Mutating an antibody Fv against bacterial CutA

The surface this binder covers on CutA, a bacterial divalent ion tolerance protein, is made of short stretches of helix and the loops beside them, with hydrophobic side chains lying among charged ones. All structures and binding changes described here come from computation, with nothing measured at the bench.

Target sequence: MLVMCTVPNRDTAEILAKALVESRLAACVAIQPPGESVYRWEGRLEKSTELTLFIKTTREGYPALEAAIVRLHPYEVPEILAFDAAGLPAYMKWVSDSVIASSPLLSDSGEE

Starting binder: VH: QVQLQQSGPDVVRPGVSVKISCKGSGYTSLIKSFHWVKQSHAKSLEWIGVIFTRSGKTKYNQKFKGKAAITVDKSSSTAYLELARLTSEDSAIYYCASSLQGEHDAYWGQGTSVTVSS VL: DIVLTQSPATLSVTPGDSVSLSCRASQTIFPILHWYQQKSHESPRLLIKYADRRVSGIPSRFSGSGSGTDFTLSINSVETEDFGMYFCQQDLVYPETFGAGTKLELK

Computed backbone of the complex, before any changes:
């Protein structure tokens, strides 16, 4: 599975990439060069500099990955888009072998 | 840049409630969350909880469930901490802290002293 | 809850000395650890975020390192303005937690 996530700056990109790979929620995070996002926000046309992350994980690992990104992302509602991917079988096996089903980043000990 | 101004000190009797305010100024539309932290006489810091301003969702440290209630008034960018049924163990300095959308920095209020005297 | 254990509890130093403050987590928190300074009668001030990223305006004599469970705050050539309390904090896992602090004081 290929997951696309937008971050506001390089610090966020590096923090997320390191945490997701070290926790084995992702096999790889490719940090793209900065780009511009154009969007409508609160009735205004906005433009901002952002970075895109391409994150490789499994379908089974995706829910834990999504929750970890939400926990760590500086936006309350981050852009997270997941796509099914076909690929080279050896690469897909490497991705599967690199990812675990449960996240050490998701302790639900806090209460609402 | 955001500045947080907390309400003044309170001296209260045991068994009553107190409500502390934390007003944001500056780029308040970007405030993502307000956190509350207790600092007791021993200078230890304890996280009480957080409120996310857009959703209104809260998370509490289980130690403070039933003791603390966190609310926010979005129109005034003001967070509130209510402490119920006070005892001497609740005497402390209470800090608010905020984070902004898109940033990892934290901004702290000046602290509010609560003294529970019998 | 994640326990952050700071050592030593007190460091007595002379200005110009270099020091290291330790923070150990009871489980891995990756690099999701922050360092605060608190001077007497002041609110905490963020020095280092995410283990090693110095906040804008913080003097370069402050640096952080570590990942996983073991973290270090280093102060090269302590100045008189640096005396006070230093806390580590994690905000990866709810509840967010702080260490008990290290007091840096004049020898």
């Amino acid at each position: 599975m290929l997951v696309m996530c937008t971050v506001p700056n390089r610090d966020t990109a590096e923090i997320l990439a390191k945490a997701l790979v070290e926790s084995r929620l992702a096999a790889c995070v490719a940090i793209q060069p900065p780009g511009e996002s154009v969007y409508r926000w609160e009735g205004r046309l906005e433009k901002s500099t952002e970075l895109t992350l391409f994150i490789k994980t499994t379908r089974e690992g995706y829910p834990a990955l999504e929750a970890a990104i939400v926990r760590l992302h500086p936006y309350e509602v981050p852009e997270i888009l997941a796509f099914d991917a076909a690929g080279l079988p050896a690469y897909m096996k490497w991705v599967s072998d690199s990812v675990i089903a449960s996240s050490p980043l998701l302790s639900d000990s806090g209460e609402e | 840049q955001v500045q947080l101004q907390q309400s003044g000190p309170d001296v209260v009797r045991p068994g009553v409630s107190v409500k502390i305010s934390c007003k944001g100024s500056g780029y308040t539309s970007l405030i993502k969350s307000f956190h509350w932290v207790k600092q007791s006489h021993a200078k230890s810091l304890e996280w009480i909880g957080v409120i996310f301003t857009r959703s209104g969702k809260t998370k509490y440290n289980q130690k403070f469930k039933g003791k603390a209630a966190i609310t926010v008034d979005k129109s005034s960018s003001t967070a509130y901490l209510e402490l119920a049924r006070l005892t001497s163990e609740d005497s402390a300095i209470y800090y608010c802290a905020s984070s902004l959308q898109g940033e990892h920095d934290a901004y702290w209020g000046q602290g509010t002293s609560v003294t529970v005297s019998s | 809850d994640i326990v952050l254990t700071q050592s030593p509890a007190t460091l007595s130093v002379t200005p110009g000395d270099s020091v290291s403050l330790s923070c150990r987590a009871s489980q891995t928190i990756f690099p999701i650890l922050h360092w605060y300074q608190q001077k007497s009668h002041e609110s905490p001030r963020l020095l280092i975020k995410y283990a090693d990223r110095r906040v804008s305006g913080i003097p370069s004599r402050f640096s952080g390192s570590g990942s996983g469970t073991d973290f270090t705050l280093s102060i090269n050539s302590v100045e008189t303005e640096d005396f006070g309390m230093y806390f580590c904090q994690q905000d990866l896992v709810y509840p967010e937690t702080f260490g008990a602090g290290t007091k840096l004081e004049l020898k």

Numbering runs sequentially along each chain, not by an antibody scheme. Binder residues are marked VH or VL, and unmarked residues belong to the target. At the start, VL lies mainly against the helices, around I15, K18, R71 and L72, while VH meets the loop from H73 to E76 and the acidic tail. Each mutant is made from the best design so far and compared with it.

Might the mutant with F to Y at position 52 of VH be expected to bind more poorly?

Result: No, binding should be similar, and the starting design stays. In CDR-H2, VH F52 only grazes E76, whereas tyrosine rests against it. The added hydroxyl finds no hydrogen bond, which may be why the closer contact earns nothing.

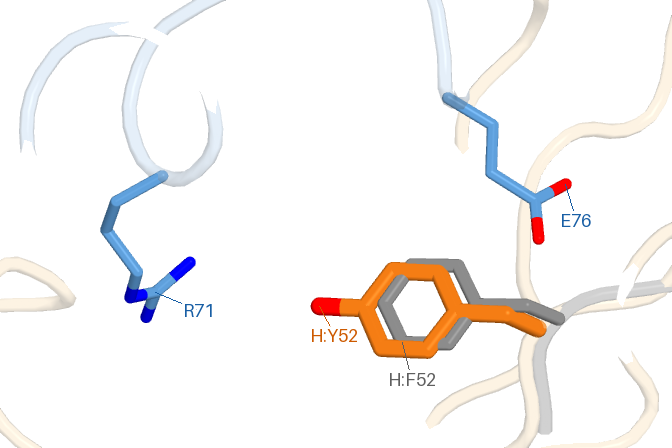
F to Y at VH position 52 beside R71 and E76, with the old side chain gray, the new one orange and target residues blue. Dashes in these pictures mark polar contacts in a single prediction; the description keeps to bonds found in a majority of the models.

What do S to T at position 55 of VH and I to D at position 32 of VL do to the predicted strength of the complex?

Result: They weaken it greatly and are dropped. VH S55 in CDR-H2 hydrogen-bonds to E76, and VL I32 in CDR-L1 lies against L72. The mutant cannot be placed reliably on the target. Aspartate is a poor partner for leucine, and threonine's methyl could crowd the hydrogen bonds, but the two effects cannot be separated.

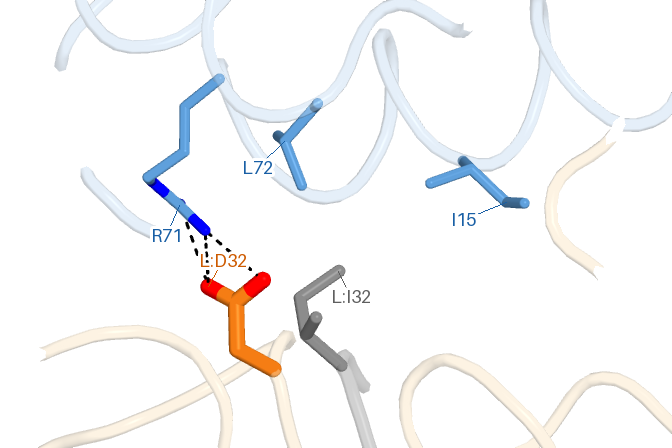
I to D at VL position 32, with I15, R71 and L72.

With L to E at position 92 of VL, is predicted binding better or worse?

Result: Much worse, so leucine stays. VL L92 in CDR-L3 touches L105 with its side chain and hydrogen-bonds to R71 through its backbone. With glutamate, no dependable binding arrangement emerges. An acid near R71 might look attractive, but this side chain probably needs to match the hydrophobic L105.

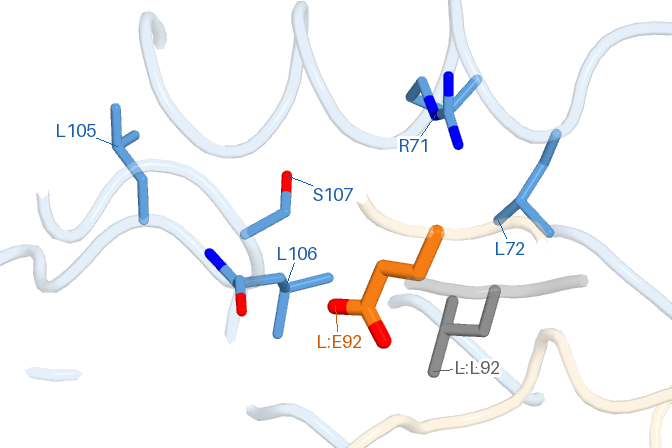
L to E at VL position 92, with R71, L72, L105, L106 and S107.

Do K to P at position 32 and R to L at position 54, both in VH, weaken the modelled interaction?

Result: Yes, severely, and the pair is discarded. VH K32 in CDR-H1 hydrogen-bonds to the H73 backbone and lies along P74 and E76, while VH R54 in CDR-H2 just brushes W41 and E76. The mutant's position is uncertain. Proline cannot donate that hydrogen bond and may distort the loop, though neither mutation is tested alone.

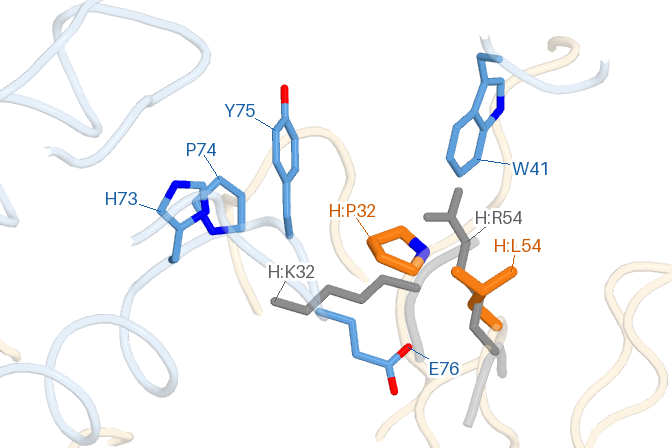
K to P at VH position 32 and R to L at VH position 54, with W41, H73, P74, Y75 and E76.

Is F to W at position 30 of VL predicted to improve binding, or is it a liability?

Result: It improves binding, and the mutant becomes the best design so far. In CDR-L1, VL F30 touches E22, S23, P104 and L105. Tryptophan keeps S23 and reaches L25 and A68 instead, suggesting that the larger ring fits a hydrophobic recess beside the helices. VL P31 also gains A19, and salt bridges form from VL K49 to D11 and VL D52 to K18, although VH S55 loses its backbone hydrogen bond to E76.

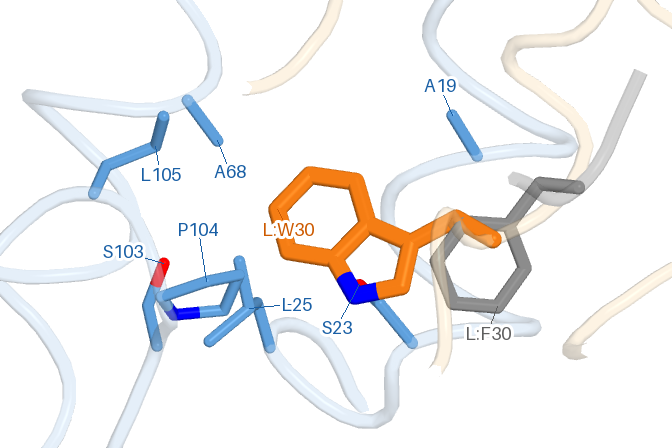
F to W at VL position 30, with A19, S23, L25, A68, S103, P104 and L105.

Would R to Y at position 53 of VL tighten or loosen the predicted grip?

Result: Loosen it considerably, so arginine remains. VL R53 in CDR-L2 forms salt bridges with D11 and E14 while leaning on I15. Tyrosine keeps the I15 contact and hydrogen-bonds to E14, but both bridges go, as does the one from VL K49 to D11. A neutral hydrogen bond seems a poor substitute for positive charge here.

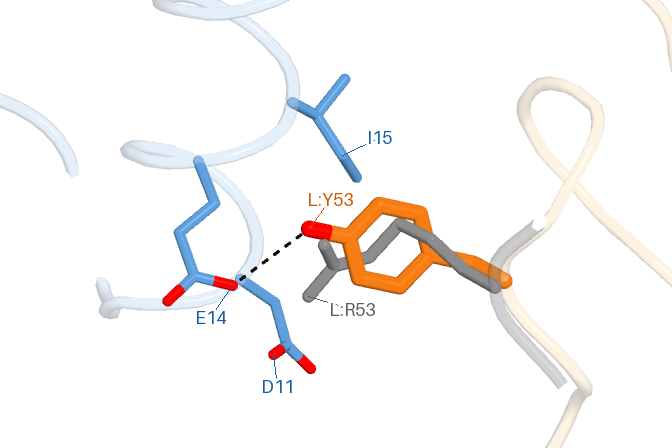
R to Y at VL position 53, with D11, E14 and I15.

Should poorer binding be expected from L to S at position 100 of VH?

Result: Yes, far poorer, and the mutation is left behind. VH L100 in CDR-H3 has only a marginal contact with P74, yet the serine mutant has no well-defined placement. The contacts do not explain this. Leucine may support the shape of its own loop.

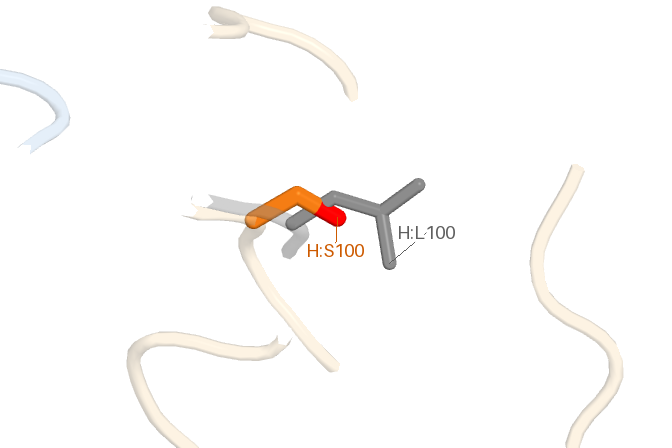
L to S at VH position 100, with no target residue close enough to be drawn.

What does R to E at position 53 of VL do to the modelled complex?

Result: It weakens it sharply and is not kept. The arginine's salt bridges to D11 and E14 become impossible, and the binder no longer docks convincingly. Glutamate would face two like charges, so this agrees with the tyrosine mutant in pointing to a need for positive charge.

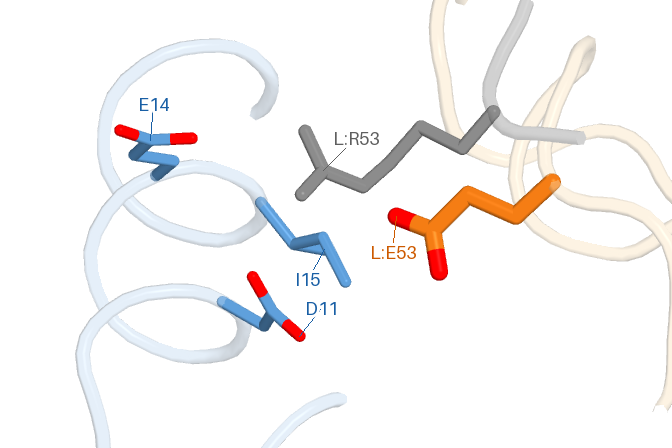
R to E at VL position 53, with D11, E14 and I15.

With F to H at position 52 and K to H at position 59, both in VH, should the mutant bind better or worse?

Result: Much worse in the prediction, and neither is retained. In the best design so far these CDR-H2 residues make only glancing contacts, VH F52 with E76 and VH K59 with E111 and E112. The mutant yields no trustworthy complex. Losing a positive charge near the acidic tail could matter, but such light contacts settle neither the cause nor which mutation is responsible.

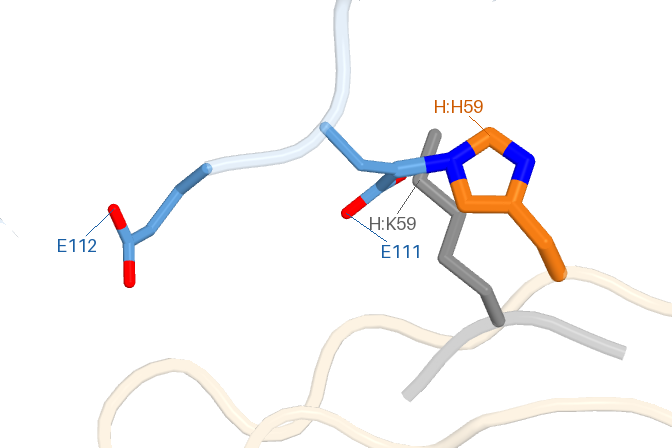
K to H at VH position 59, with E111 and E112.

Does P to E at position 31 of VL weaken the predicted interaction?

Result: No, it tightens, making this the best design so far. VL P31 in CDR-L1 sits against K18 and A19. Glutamate keeps K18, gives up A19 and comes close to the like-charged E22. With no salt bridge to K18 evident, the contacts do not account for the gain, though removing proline may let the loop settle more comfortably.

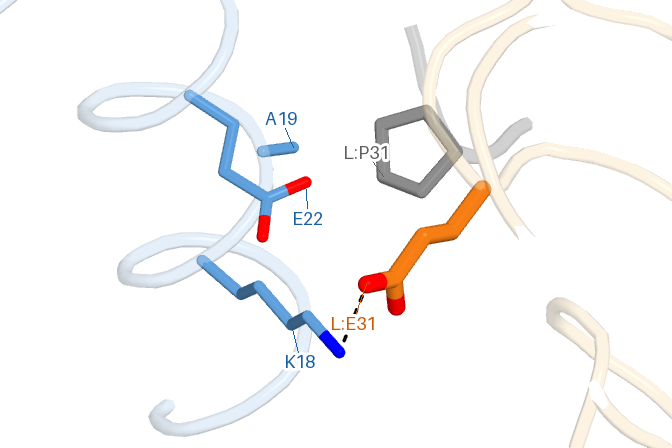
P to E at VL position 31, with K18, A19 and E22.

Is F to M at position 52 of VH expected to help binding or hinder it?

Result: Neither, so phenylalanine stays. VH F52 by now rests on E76, and methionine does the same. VL E31 gains a hydrogen bond to the A19 backbone, while VH K59 loses a salt bridge to D108 and VH Q101 leaves Y75. An aromatic ring appears to be optional here.

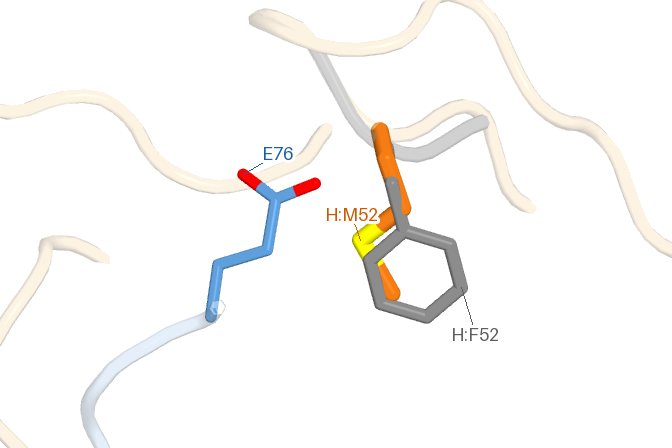
F to M at VH position 52, with E76.

Would S to H at position 55 of VH tighten or loosen the modelled hold on the target?

Result: Loosen it drastically, and serine is kept. VH S55 hydrogen-bonds to E76, whereas the histidine mutant finds no credible way to sit. Histidine can donate hydrogen bonds too, but its ring is probably too bulky for the serine's geometry.

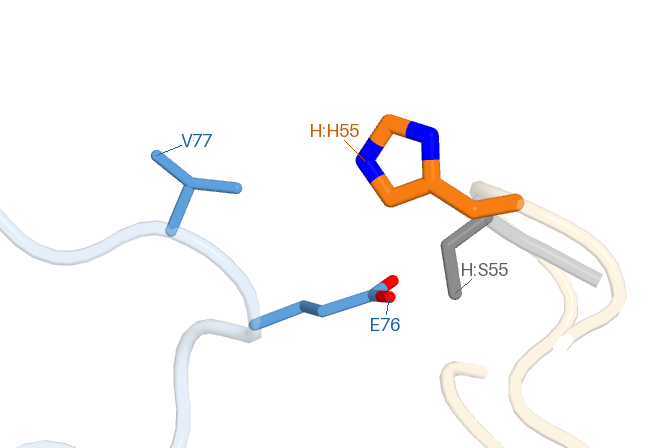
S to H at VH position 55, laid onto the earlier design's pose, with E76 and V77.

Might S to G at position 55 of VH be expected to bind more poorly?

Result: Yes, poorer binding is expected, and serine again stays. Glycine loses the hydrogen bond and scarcely reaches E76. A new hydrogen bond from framework residue VH K65 to the E112 backbone does not compensate. Together with histidine, this suggests that the position needs both small size and a hydroxyl.

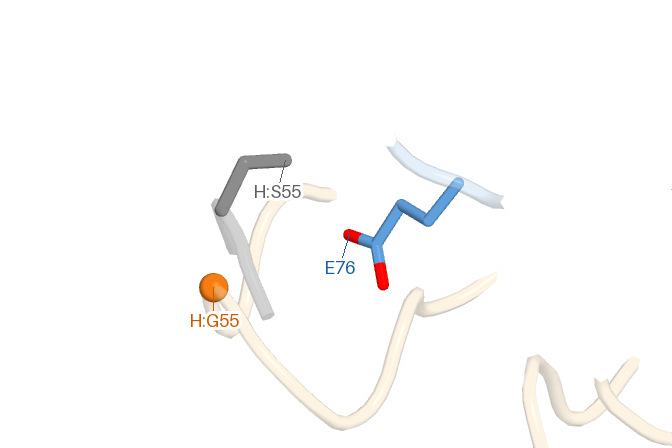
S to G at VH position 55, with E76.

What do R to L at position 54 of VH and E to F at position 31 of VL do to predicted binding?

Result: They strengthen it, and both enter the best design so far. Where VH R54 only brushed W41 and E76, leucine lies against E76 and hydrogen-bonds to it through the backbone. VL F31 spreads over I15, K18 and A19, removing the like-charge pairing with E22. VH K32 gains Y75, VH S55 regains its backbone hydrogen bond to E76 and VL W30 reaches A19, though the VL K49 bridge to D11 goes.

Closer packing at both sites is a plausible cause, but neither mutation can take the credit alone. Since VH L54 is tolerated here, proline becomes the likelier culprit in the earlier pair that included it.

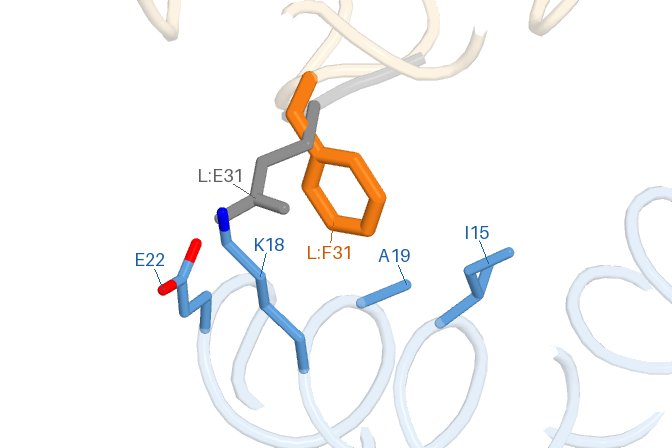
E to F at VL position 31, with I15, K18, A19 and E22.

With G to Y at position 102 of VH and E to W at position 96 of VL, is predicted binding better or worse?

Result: About the same, and the pair is not adopted. In CDR-H3, tyrosine keeps the backbone hydrogen bond that VH G102 makes to N9 but loses the one to P74. In CDR-L3, tryptophan trades the salt bridge from VL E96 to R71 for a faint touch. VL D91 now bridges to R71 and VL K49 to D11, while VH K65, VH Q101 and VH H104 lose contacts with E111, E76 and P74 respectively. Gains and losses may simply cancel.

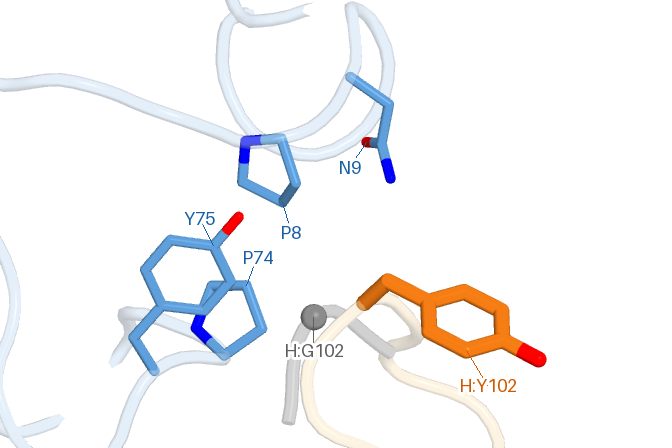
G to Y at VH position 102, with P8, N9, P74 and Y75.

Do W to Y at position 30 and I to L at position 32, both in VL, weaken the modelled interaction?

Result: Yes, and both are dropped. VL W30 contacts A19, S23, L25, A68 and P104, while tyrosine touches E22, S23 and L105, much as the original phenylalanine did. VL L32 still meets L72, and VL E96 loses its bridge to R71. Withdrawal from the recess is a likely cause, though the leucine may contribute.

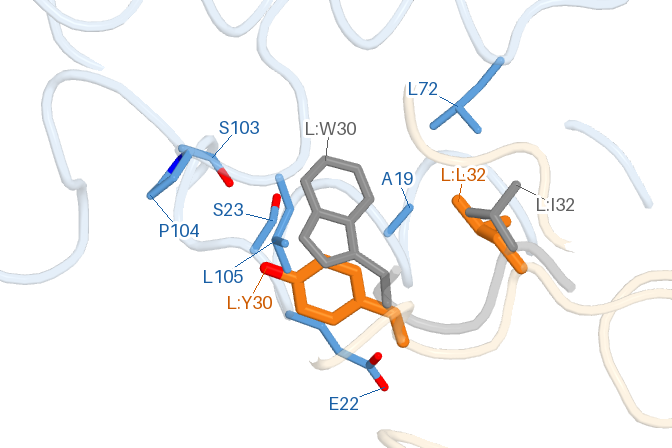
W to Y at VL position 30 and I to L at VL position 32, with A19, E22, S23, L72, S103, P104 and L105.

Is I to W at position 32 of VL a predicted improvement or a liability?

Result: A serious liability, so isoleucine stays. Tryptophan still touches L72, but VL W30 loses A19 and VL F31 loses I15. The large ring appears to push its CDR-L1 neighbours away from the helix.

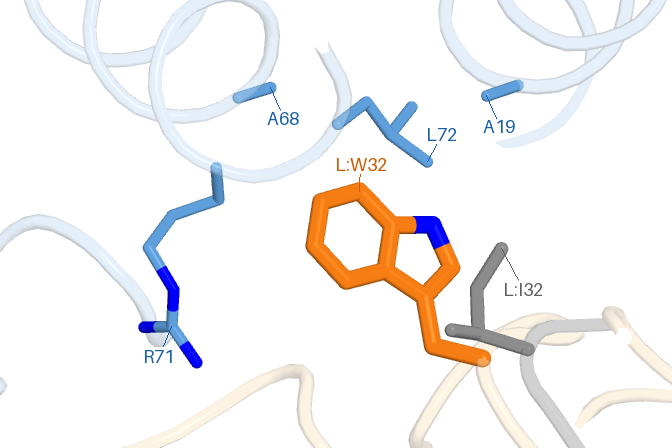
I to W at VL position 32, with A19, A68, R71 and L72.

The best design overall carries R to L at position 54 of VH, F to W at position 30 of VL and, by way of glutamate, P to F at position 31 of VL. It is predicted to bind far better than the start, with a confidently modelled interface.

Final binder: VH: QVQLQQSGPDVVRPGVSVKISCKGSGYTSLIKSFHWVKQSHAKSLEWIGVIFTLSGKTKYNQKFKGKAAITVDKSSSTAYLELARLTSEDSAIYYCASSLQGEHDAYWGQGTSVTVSS VL: DIVLTQSPATLSVTPGDSVSLSCRASQTIWFILHWYQQKSHESPRLLIKYADRRVSGIPSRFSGSGSGTDFTLSINSVETEDFGMYFCQQDLVYPETFGAGTKLELK

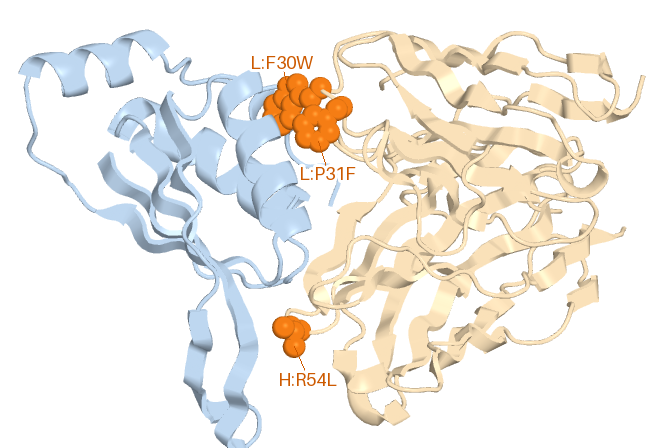
The whole final complex, with the target pale blue, the binder pale orange and the side chains that differ from the start as orange spheres.

Against the target's helices, the predictions favor tryptophan at VL 30 reaching L25 and A68, a compact hydrophobic residue such as isoleucine at VL 32 against L72, and arginine at VL 53 between D11 and E14. Phenylalanine at VL 31 and leucine at VH 54 are favored as a pair. Around E76, serine is preferred at VH 55, while VH 52 accepts phenylalanine, tyrosine or methionine. The predictions also favor keeping leucine at VL 92 and VH 100, and lysine at VH 32 along the H73 to E76 loop. They argue against removing the positive charge at VL 53, putting an acid against L105, making VH 100 small and polar, or adding a large ring at VL 32 or VH 55.